The surface covered by the binder on its target, a bacterial MarR family transcriptional regulator, ran across several helices and their adjoining loops. It combined nonpolar side chains, including a methionine and a phenylalanine, with serines, threonines and a lysine-rich helix. The binder was a 63-residue miniprotein with two helices. All structures and binding effects described here were computed, and however reasonable they appear, none was measured.

Target sequence: MSTRFTQRGTPLVESQSLQLIQSTSQVNNIITKYISKRLVEKGYTSLTPSLLSFLSILECGVNYGAEIARNLGVTRQMVAKTVKELCKLQYLEQRDGIGKQKEIVFTETGEYLMADARLLLSDIDEVLNQHLGDEGAEKMIAKITAISDTIDDRLNAK

Starting binder sequence: SKEESHRLIDELMALYFENQENAGFYAGYRAQGDRERARRTYERMQENEREMERILRELNAMD

Predicted complex (target, then binder):
Amino acid sequence: MSTRFTQRGTPLVESQSLQLIQSTSQVNNIITKYISKRLVEKGYTSLTPSLLSFLSILECGVNYGAEIARNLGVTRQMVAKTVKELCKLQYLEQRDGIGKQKEIVFTETGEYLMADARLLLSDIDEVLNQHLGDEGAEKMIAKITAISDTIDDRLNAK
Amino acid sequence: SKEESHRLIDELMALYFENQENAGFYAGYRAQGDRERARRTYERMQENEREMERILRELNAMD
Repeated sequence: MSTRFTQRGTPLVESQSLQLIQSTSQVNNIITKYISKRLVEKGYTSLTPSLLSFLSILECGVNYGAEIARNLGVTRQMVAKTVKELCKLQYLEQRDGIGKQKEIVFTETGEYLMADARLLLSDIDEVLNQHLGDEGAEKMIAKITAISDTIDDRLNAK
Repeated sequence: SKEESHRLIDELMALYFENQENAGFYAGYRAQGDRERARRTYERMQENEREMERILRELNAMD
């Protein structure tokens, strides 16, 4: 660990938590970009990393725009525009449901897209296993999950 | 056009996800006492929010 100084001369210790934030963000971005690229090569047209990320947030069954907006922390209008685009691409469809909100579901093609995305994750699993060994990858993931829960429970209590 | 709408939606969602990351970076820089990087990160987040609003207005105008 190297020590640097702020503009005021105070020692700046490189934070392990910041390194974790940066490393996990980079891993997520690399994986999403890889999967998006491979899906496009397989024929899922116009599928960008950001659109793949949006699709990955949706539930397998019925989704509602208001719930998506709440979960993402964005406006219903932004969700509506994004869903409309994904419907044009034939990955999603909207159906009439109970009440005023339409039901948002994957089309058959959208289901195949997400299934193919899950299969592409096996390529990533192989890299992890080759680098860390079978138990090494599992143990790393368990520690990250446990730390996430611990941080939430202990530092952000009520 | 179809291509313009797709481009705008892609950019809108990319800016959203970038700001999710920026929120984490901002919190980290604040915790380290790195006021300069925290300030730059916050300013980038504000720029992204303004651009997202501009893009949404443009998409609305295309309806």

In the starting model, the binder's first helix supplied most of the interface, reaching from target E85 past M78 and F54 to L18 and S15. Its second helix and tail lay against target Q77, M78, K81 and K84. Each candidate was made from the best design so far, initially the starting sequence, and compared with it.

The first candidate combined I to H at position 9 with M to S at position 13. Binder I9 had rested against target K81, T82 and E85, and M13 against target F54, M78 and T82. Computed binding went down sharply. The binder could not be placed reliably, perhaps because polar groups had replaced nonpolar packing, although the effects of the two swaps could not be separated.

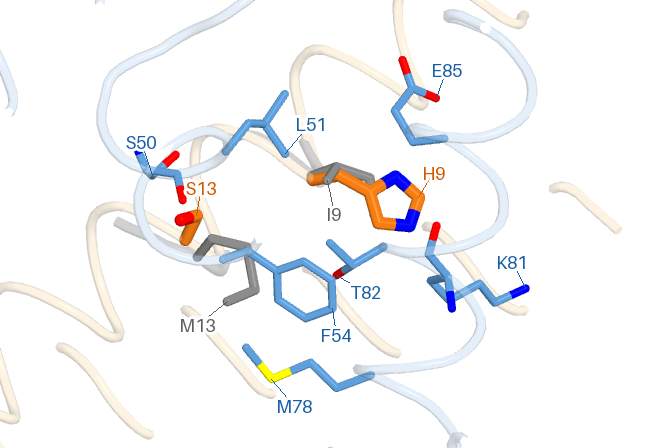
I to H at position 9 and M to S at position 13, overlaid on the earlier pose near target F54, M78 and T82, with old side chains gray, new ones orange and target residues blue. These views use one predicted model apiece and draw its polar contacts as dashes; the discussion ignores those that don't recur across predictions.

The swap of E to L at position 21 replaced a glutamate that touched target S25 and hydrogen-bonded to target N29. Computed binding went down, and no dependable pose emerged. A leucine side chain cannot form hydrogen bonds, which probably made it a poor partner for this polar patch.

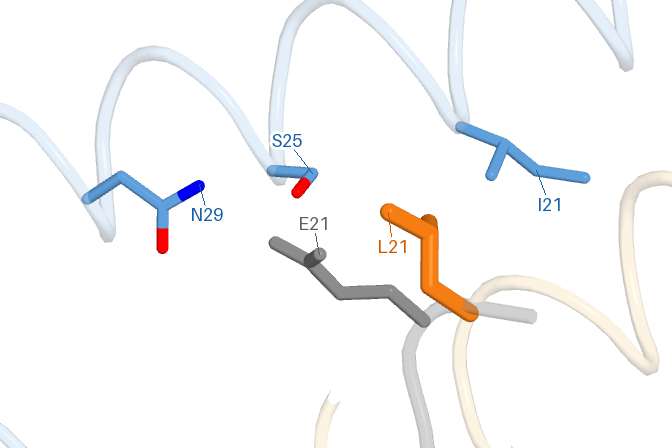
E to L at position 21, beside target I21, S25 and N29.

With I to V at position 9, the side chain lying against target K81, T82 and E85 became one carbon smaller. Computed binding went up, and V9 was carried forward. Valine touched the same residues, so the contacts did not explain the gain; its smaller branched shape may simply have fitted more easily.

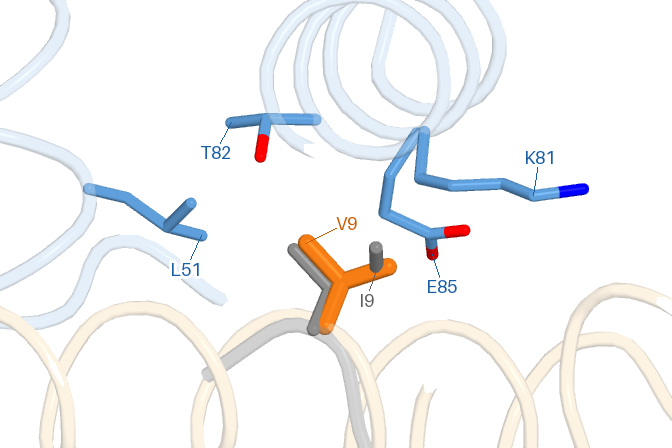
I to V at position 9, with target K81, T82 and E85.

The next candidate paired V to S at position 9 with N to Y at position 60. The valine had contacted target K81, T82 and E85, while the asparagine had hydrogen-bonded to target Q77 and K81. A large drop in computed binding followed, leaving the binder's placement uncertain. Lost nonpolar packing, a bulky ring replacing a small amide, or both could have been responsible.

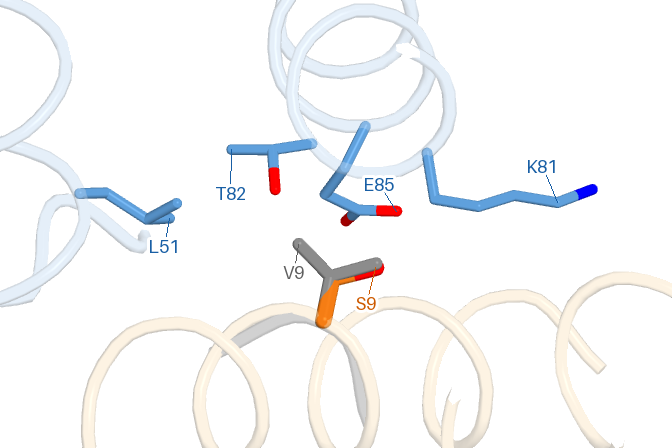
V to S at position 9, near target L51, K81, T82 and E85.

At the binder's tail, D to Q at position 63 neutralized a residue that formed salt bridges with target K81 and K84. This sent computed binding down. Glutamine only grazed the lysines, suggesting that their attraction to a negative charge could not be replaced by polarity alone.

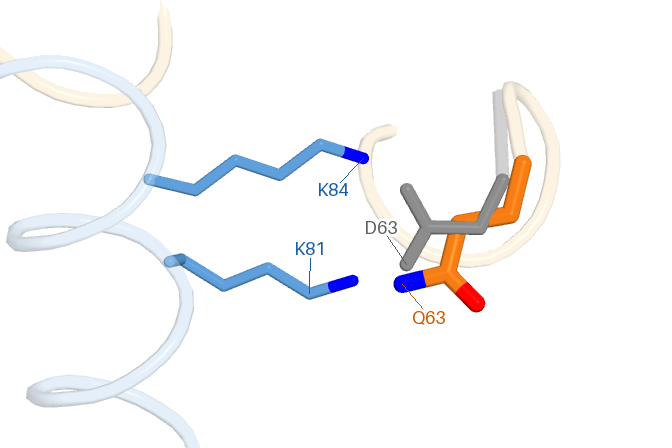
D to Q at position 63, facing target K81 and K84.

In the second helix, L to F at position 56 enlarged a side chain that sat against target Q77 and M78. Computed binding fell. The phenylalanine touched target Q77 and K81 but not M78, and binder N60 lost its hydrogen bond to target Q77. The rigid ring probably fitted this space less well and disturbed its neighbor.

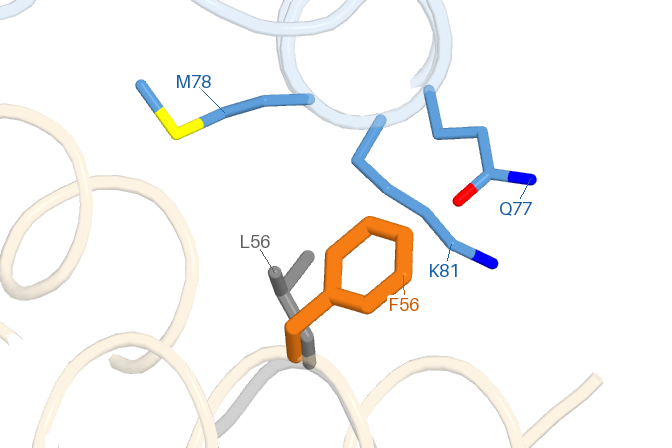
L to F at position 56, with target Q77, M78 and K81.

The swap of A to N at position 14 altered a residue in only marginal contact with target S50. Computed binding was essentially unchanged, and the swap was not kept. Asparagine likewise only brushed that serine, its amide apparently finding no partner.

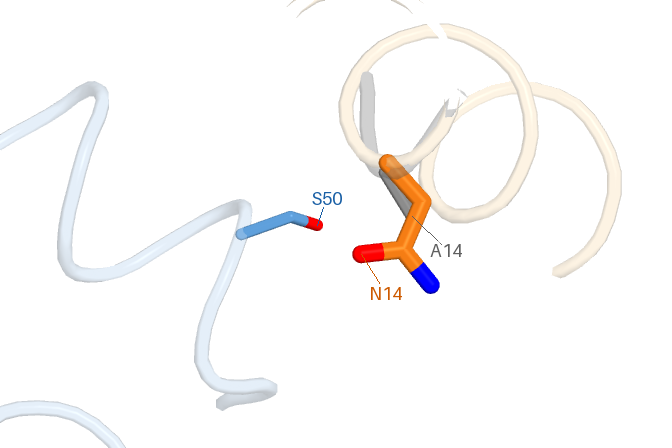
A to N at position 14, next to target S50.

Another candidate joined D to R at position 10 with Q to G at position 32. Binder D10 had hydrogen-bonded to target T48 and S50, and Q32 had lain against target S15 and L18. Computed binding went down steeply, with no trustworthy pose. A long, positive arginine may have been unable to mimic aspartate at the target's hydroxyl groups, while glycine may have loosened the helix.

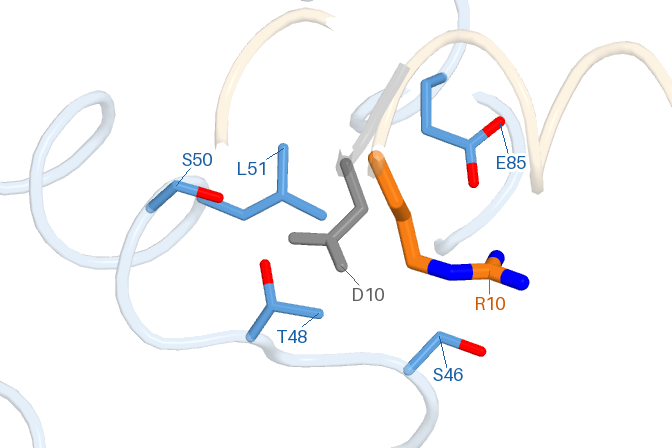
D to R at position 10, near target S46, T48 and S50.

M to H at position 52 exchanged a flexible, nonpolar neighbor of target M78 for a polar ring. The result was lower computed binding. Histidine still touched M78; elsewhere, binder H6 gained a hydrogen bond to target E85 and binder Q32 reached target V13, while binder E21 stopped packing against target S25. Histidine was plausibly the poorer match for a greasy methionine surface.

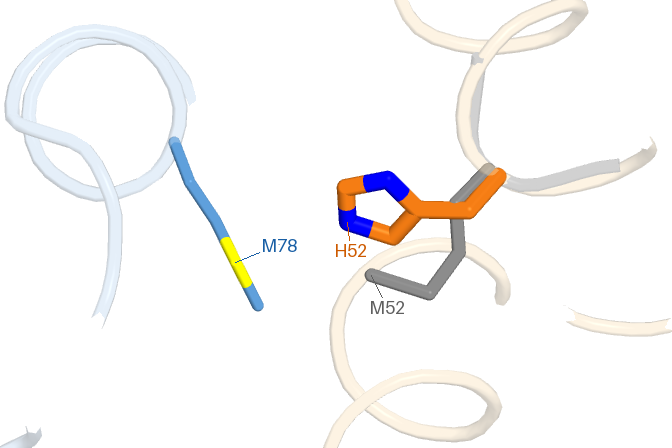
M to H at position 52, against target M78.

Q to H at position 32 replaced the glutamine lying on target S15 and L18. Computed binding stayed about level, so glutamine remained. Histidine kept the contact with target S15 and added a hydrogen bond to it, but no longer reached L18, which may have been an even trade.

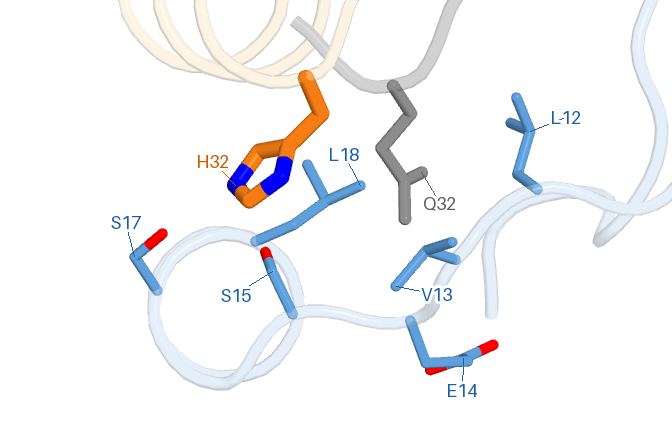
Q to H at position 32, with target S15 and L18.

A to G at position 14 was then combined with F to Y at position 17. The alanine had scarcely reached target S50, whereas the phenylalanine had packed against target S50 and S53. Little changed in computed binding, and neither swap was retained. The glycine backbone hydrogen-bonded to target S50, and tyrosine preserved the ring contacts while bonding to the backbone of target F54. Glycine's cost to helix stability, or the cost of removing water from polar groups, may have offset these bonds.

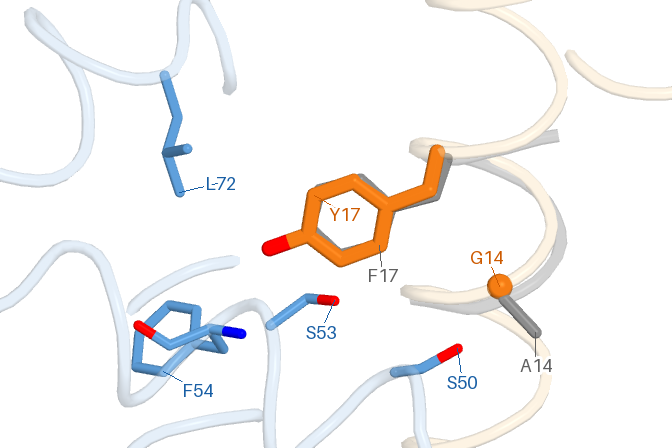
A to G at position 14 and F to Y at position 17, beside target S50, S53 and F54.

The following candidate carried E to N at position 21 and Q to F at position 32. Binder E21 had touched target S25 and hydrogen-bonded to N29, and binder Q32 had contacted target S15 and L18. Together the swaps brought computed binding down. Asparagine bonded to target S25 instead of N29, and phenylalanine retained only the S15 contact. As with leucine at position 21, losing the bond to target N29 may have mattered, though the second swap could have contributed.

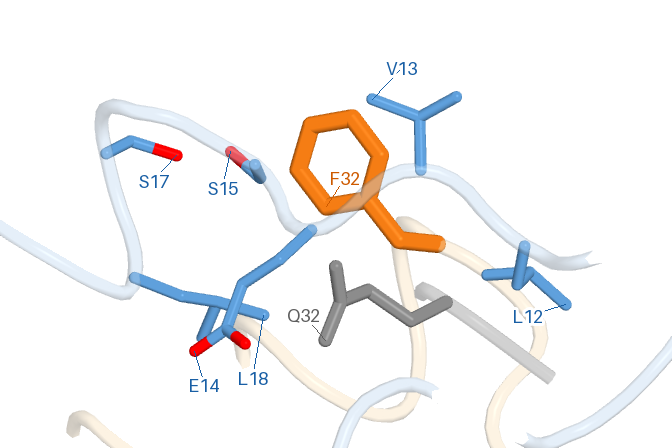
Q to F at position 32, near target V13, S15 and L18.

Near the binder's amino terminus, K to D at position 2 reversed the charge of a residue that only skimmed target E85. Computed binding went up, and this candidate became the best design so far. The aspartate formed a salt bridge with target K88. An acid probably suited this lysine-rich helix better than another positive charge.

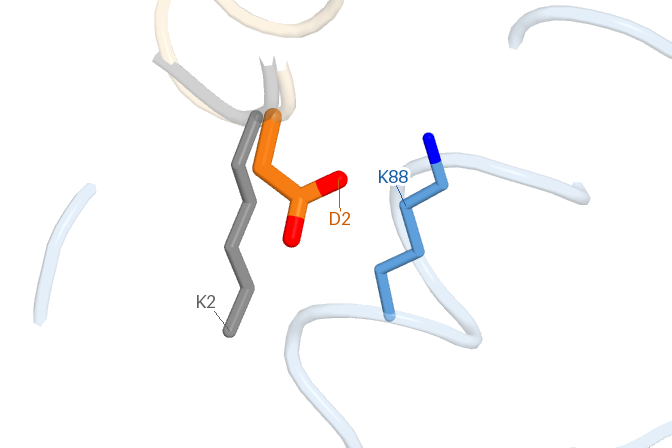
K to D at position 2, with target K88.

On the design carrying D2 and V9, M to A at position 13 was paired with A to Y at position 14. The methionine had lain against target F54, M78 and T82, while the alanine had hardly touched target S50. Computed binding rose, and both swaps were carried forward.

The new residues made little direct contact: A13 grazed target S50, and Y14 hydrogen-bonded to it through the binder's backbone. However, binder Y16 gained packing against target F54 and a hydrogen bond to T82, and binder F17 reached target L72. Binder D10 lost its bonds to target S50, and the backbone of binder H6 its bond to target E85. Removing the methionine may have let the neighboring rings settle closer, but neither swap was tested alone.

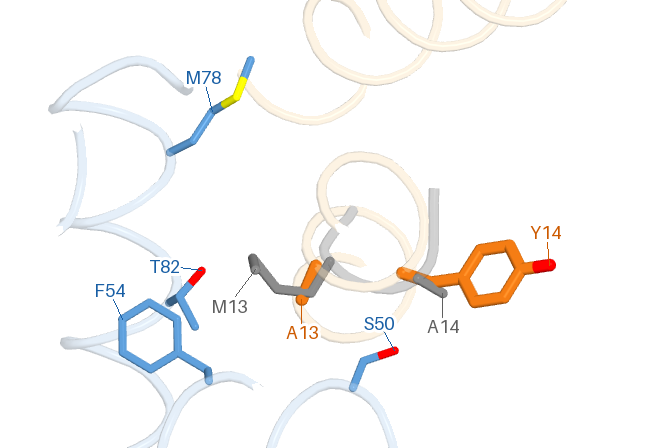
M to A at position 13 and A to Y at position 14, among target S50, F54, M78 and T82.

L to G at position 56 came with L to M at position 59. The first leucine had contacted target Q77 and M78, and the second target K81. Computed binding went down. Methionine maintained the K81 contact, but glycine offered almost no packing. Binder L12 gained contact with target K81 as V9 lost it, and hydrogen bonds from binder S5 to target K88 and binder E21 to target S25 disappeared. Loss of the side chain at position 56 was a plausible, though unisolated, cause.

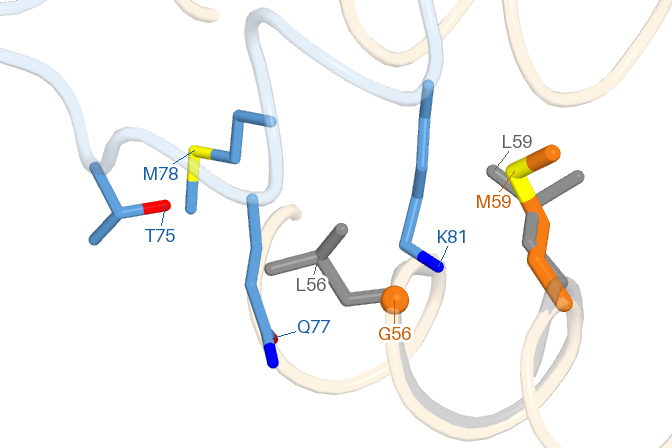
L to G at position 56 and L to M at position 59, beside target Q77, M78 and K81.

A further candidate combined V to F at position 9 with F to L at position 17. Binder V9 had sat against target K81, T82 and E85, and F17 against target S53, F54 and L72. Computed binding dropped far below that of the best design so far, and no reliable pose was found. Phenylalanine may have crowded a site suited to valine, while leucine may have covered less of the surface under the original ring.

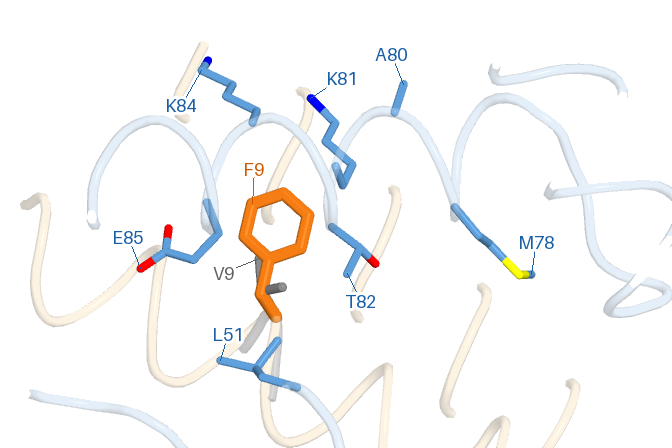
V to F at position 9, superimposed on the earlier pose with target K81, T82 and E85.

L to K at position 12 accompanied N to S at position 60. The leucine had rested on target M78, and the asparagine had hydrogen-bonded to target K81. Computed binding went down by a wide margin, and the arrangement of the complex was uncertain. Lysine would have brought positive charge near both target residues, probably unfavorably, and serine may have been too short to preserve the hydrogen bond.

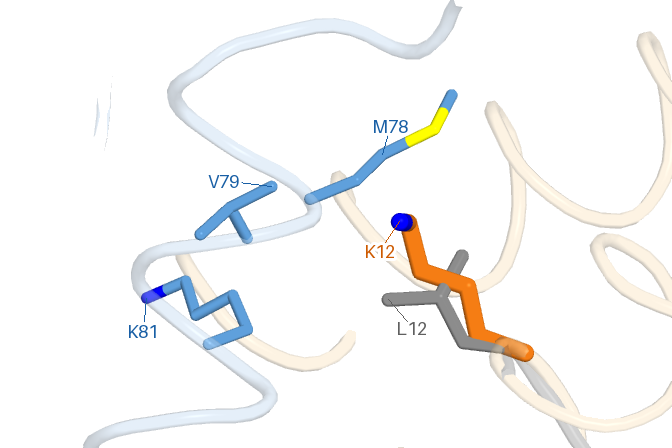
L to K at position 12, overlaid on the earlier pose near target M78, V79 and K81.

The single swap of L to R at position 12 replaced the same leucine on target M78. The fall in computed binding was large. Arginine still touched M78, but binder Y16 lost its contacts with target F54 and T82, bonding instead to the backbone of target L72. A salt bridge between binder R37 and target E14 also disappeared. A long, charged side chain apparently suited this nonpolar spot poorly and may have displaced the neighboring tyrosine.

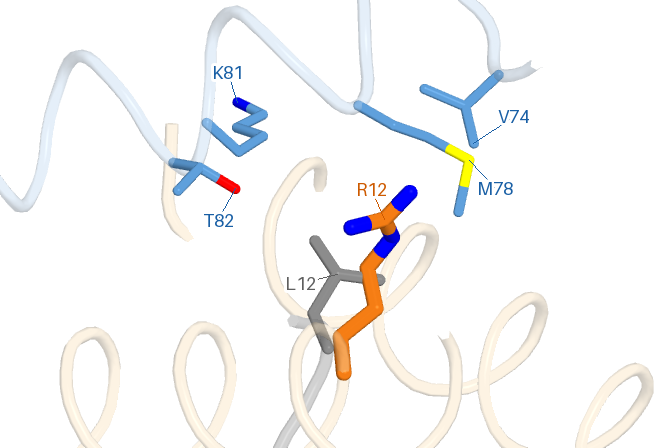
L to R at position 12, with target V74, M78, K81 and T82.

V to A at position 9 was tested with F to Y at position 17. The valine had touched target K81, T82 and E85, and the phenylalanine target S53, F54 and L72. Computed binding went down. Alanine reached only E85, whereas tyrosine kept the ring contacts and bonded to the backbone of target F54. Binder H6 replaced S5 in bonding to target E85, binder L12 reached target K81, and binder Y16 left target F54. Because tyrosine had been tolerated in an earlier pair, an undersized alanine seemed the likelier cause.

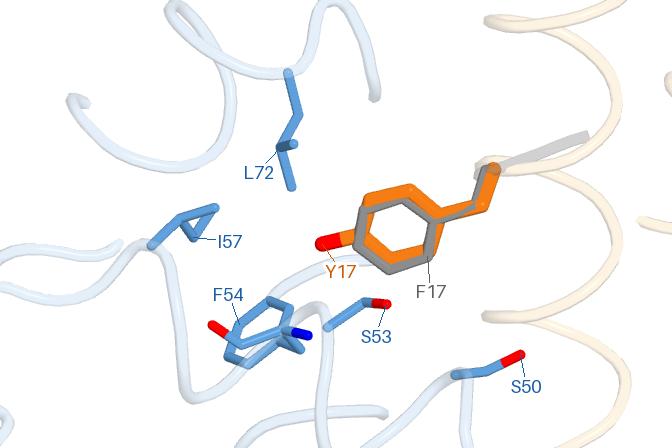
F to Y at position 17, beside target S53, F54 and L72.

The best design overall carried K to D at position 2, I to V at position 9, M to A at position 13 and A to Y at position 14. Its computed binding was far above that of the starting design, and its interface was predicted with confidence.

Final binder sequence: SDEESHRLVDELAYLYFENQENAGFYAGYRAQGDRERARRTYERMQENEREMERILRELNAMD

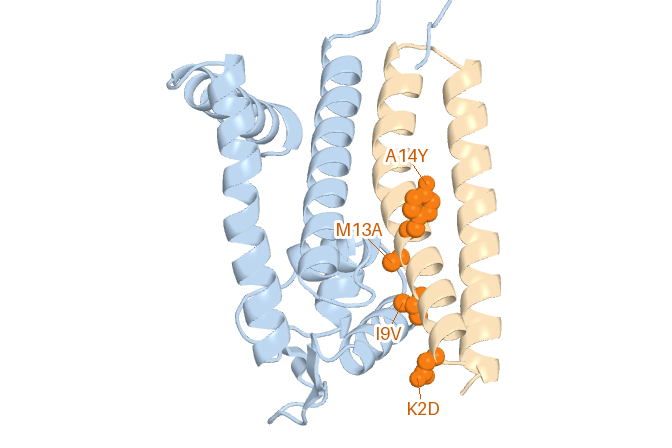
The whole final complex, with the target pale blue, the binder pale orange and side chains that differ from the start shown as orange spheres.

Taken together, the predictions favored a closely fitted, largely nonpolar center. Valine was preferred at binder position 9, against target K81, T82 and E85, while binder L12, M52 and L56 surrounded target M78. The rings of binder Y16 and F17 covered target F54 and L72, in an arrangement seen with alanine at position 13 and tyrosine at 14. Around this center, the predictions favored acids: aspartates at positions 2 and 63 for target K88, K81 and K84, and glutamate at 21 for target S25 and N29. Binder S5, H6, D10, R37 and N60 added polar contacts, and F25 and Y29 covered target I21 and L18, although none was varied alone.

The predictions disfavored positive or polar replacements beside target M78, a phenylalanine at position 56, and removal of the acids at positions 21 and 63. Bulky, polar or very small residues at position 9 also fared poorly, though always alongside a second swap. Extra hydrogen bonds at positions 17 and 32 brought no evident gain in computed binding, suggesting that fit and charge mattered more on this surface.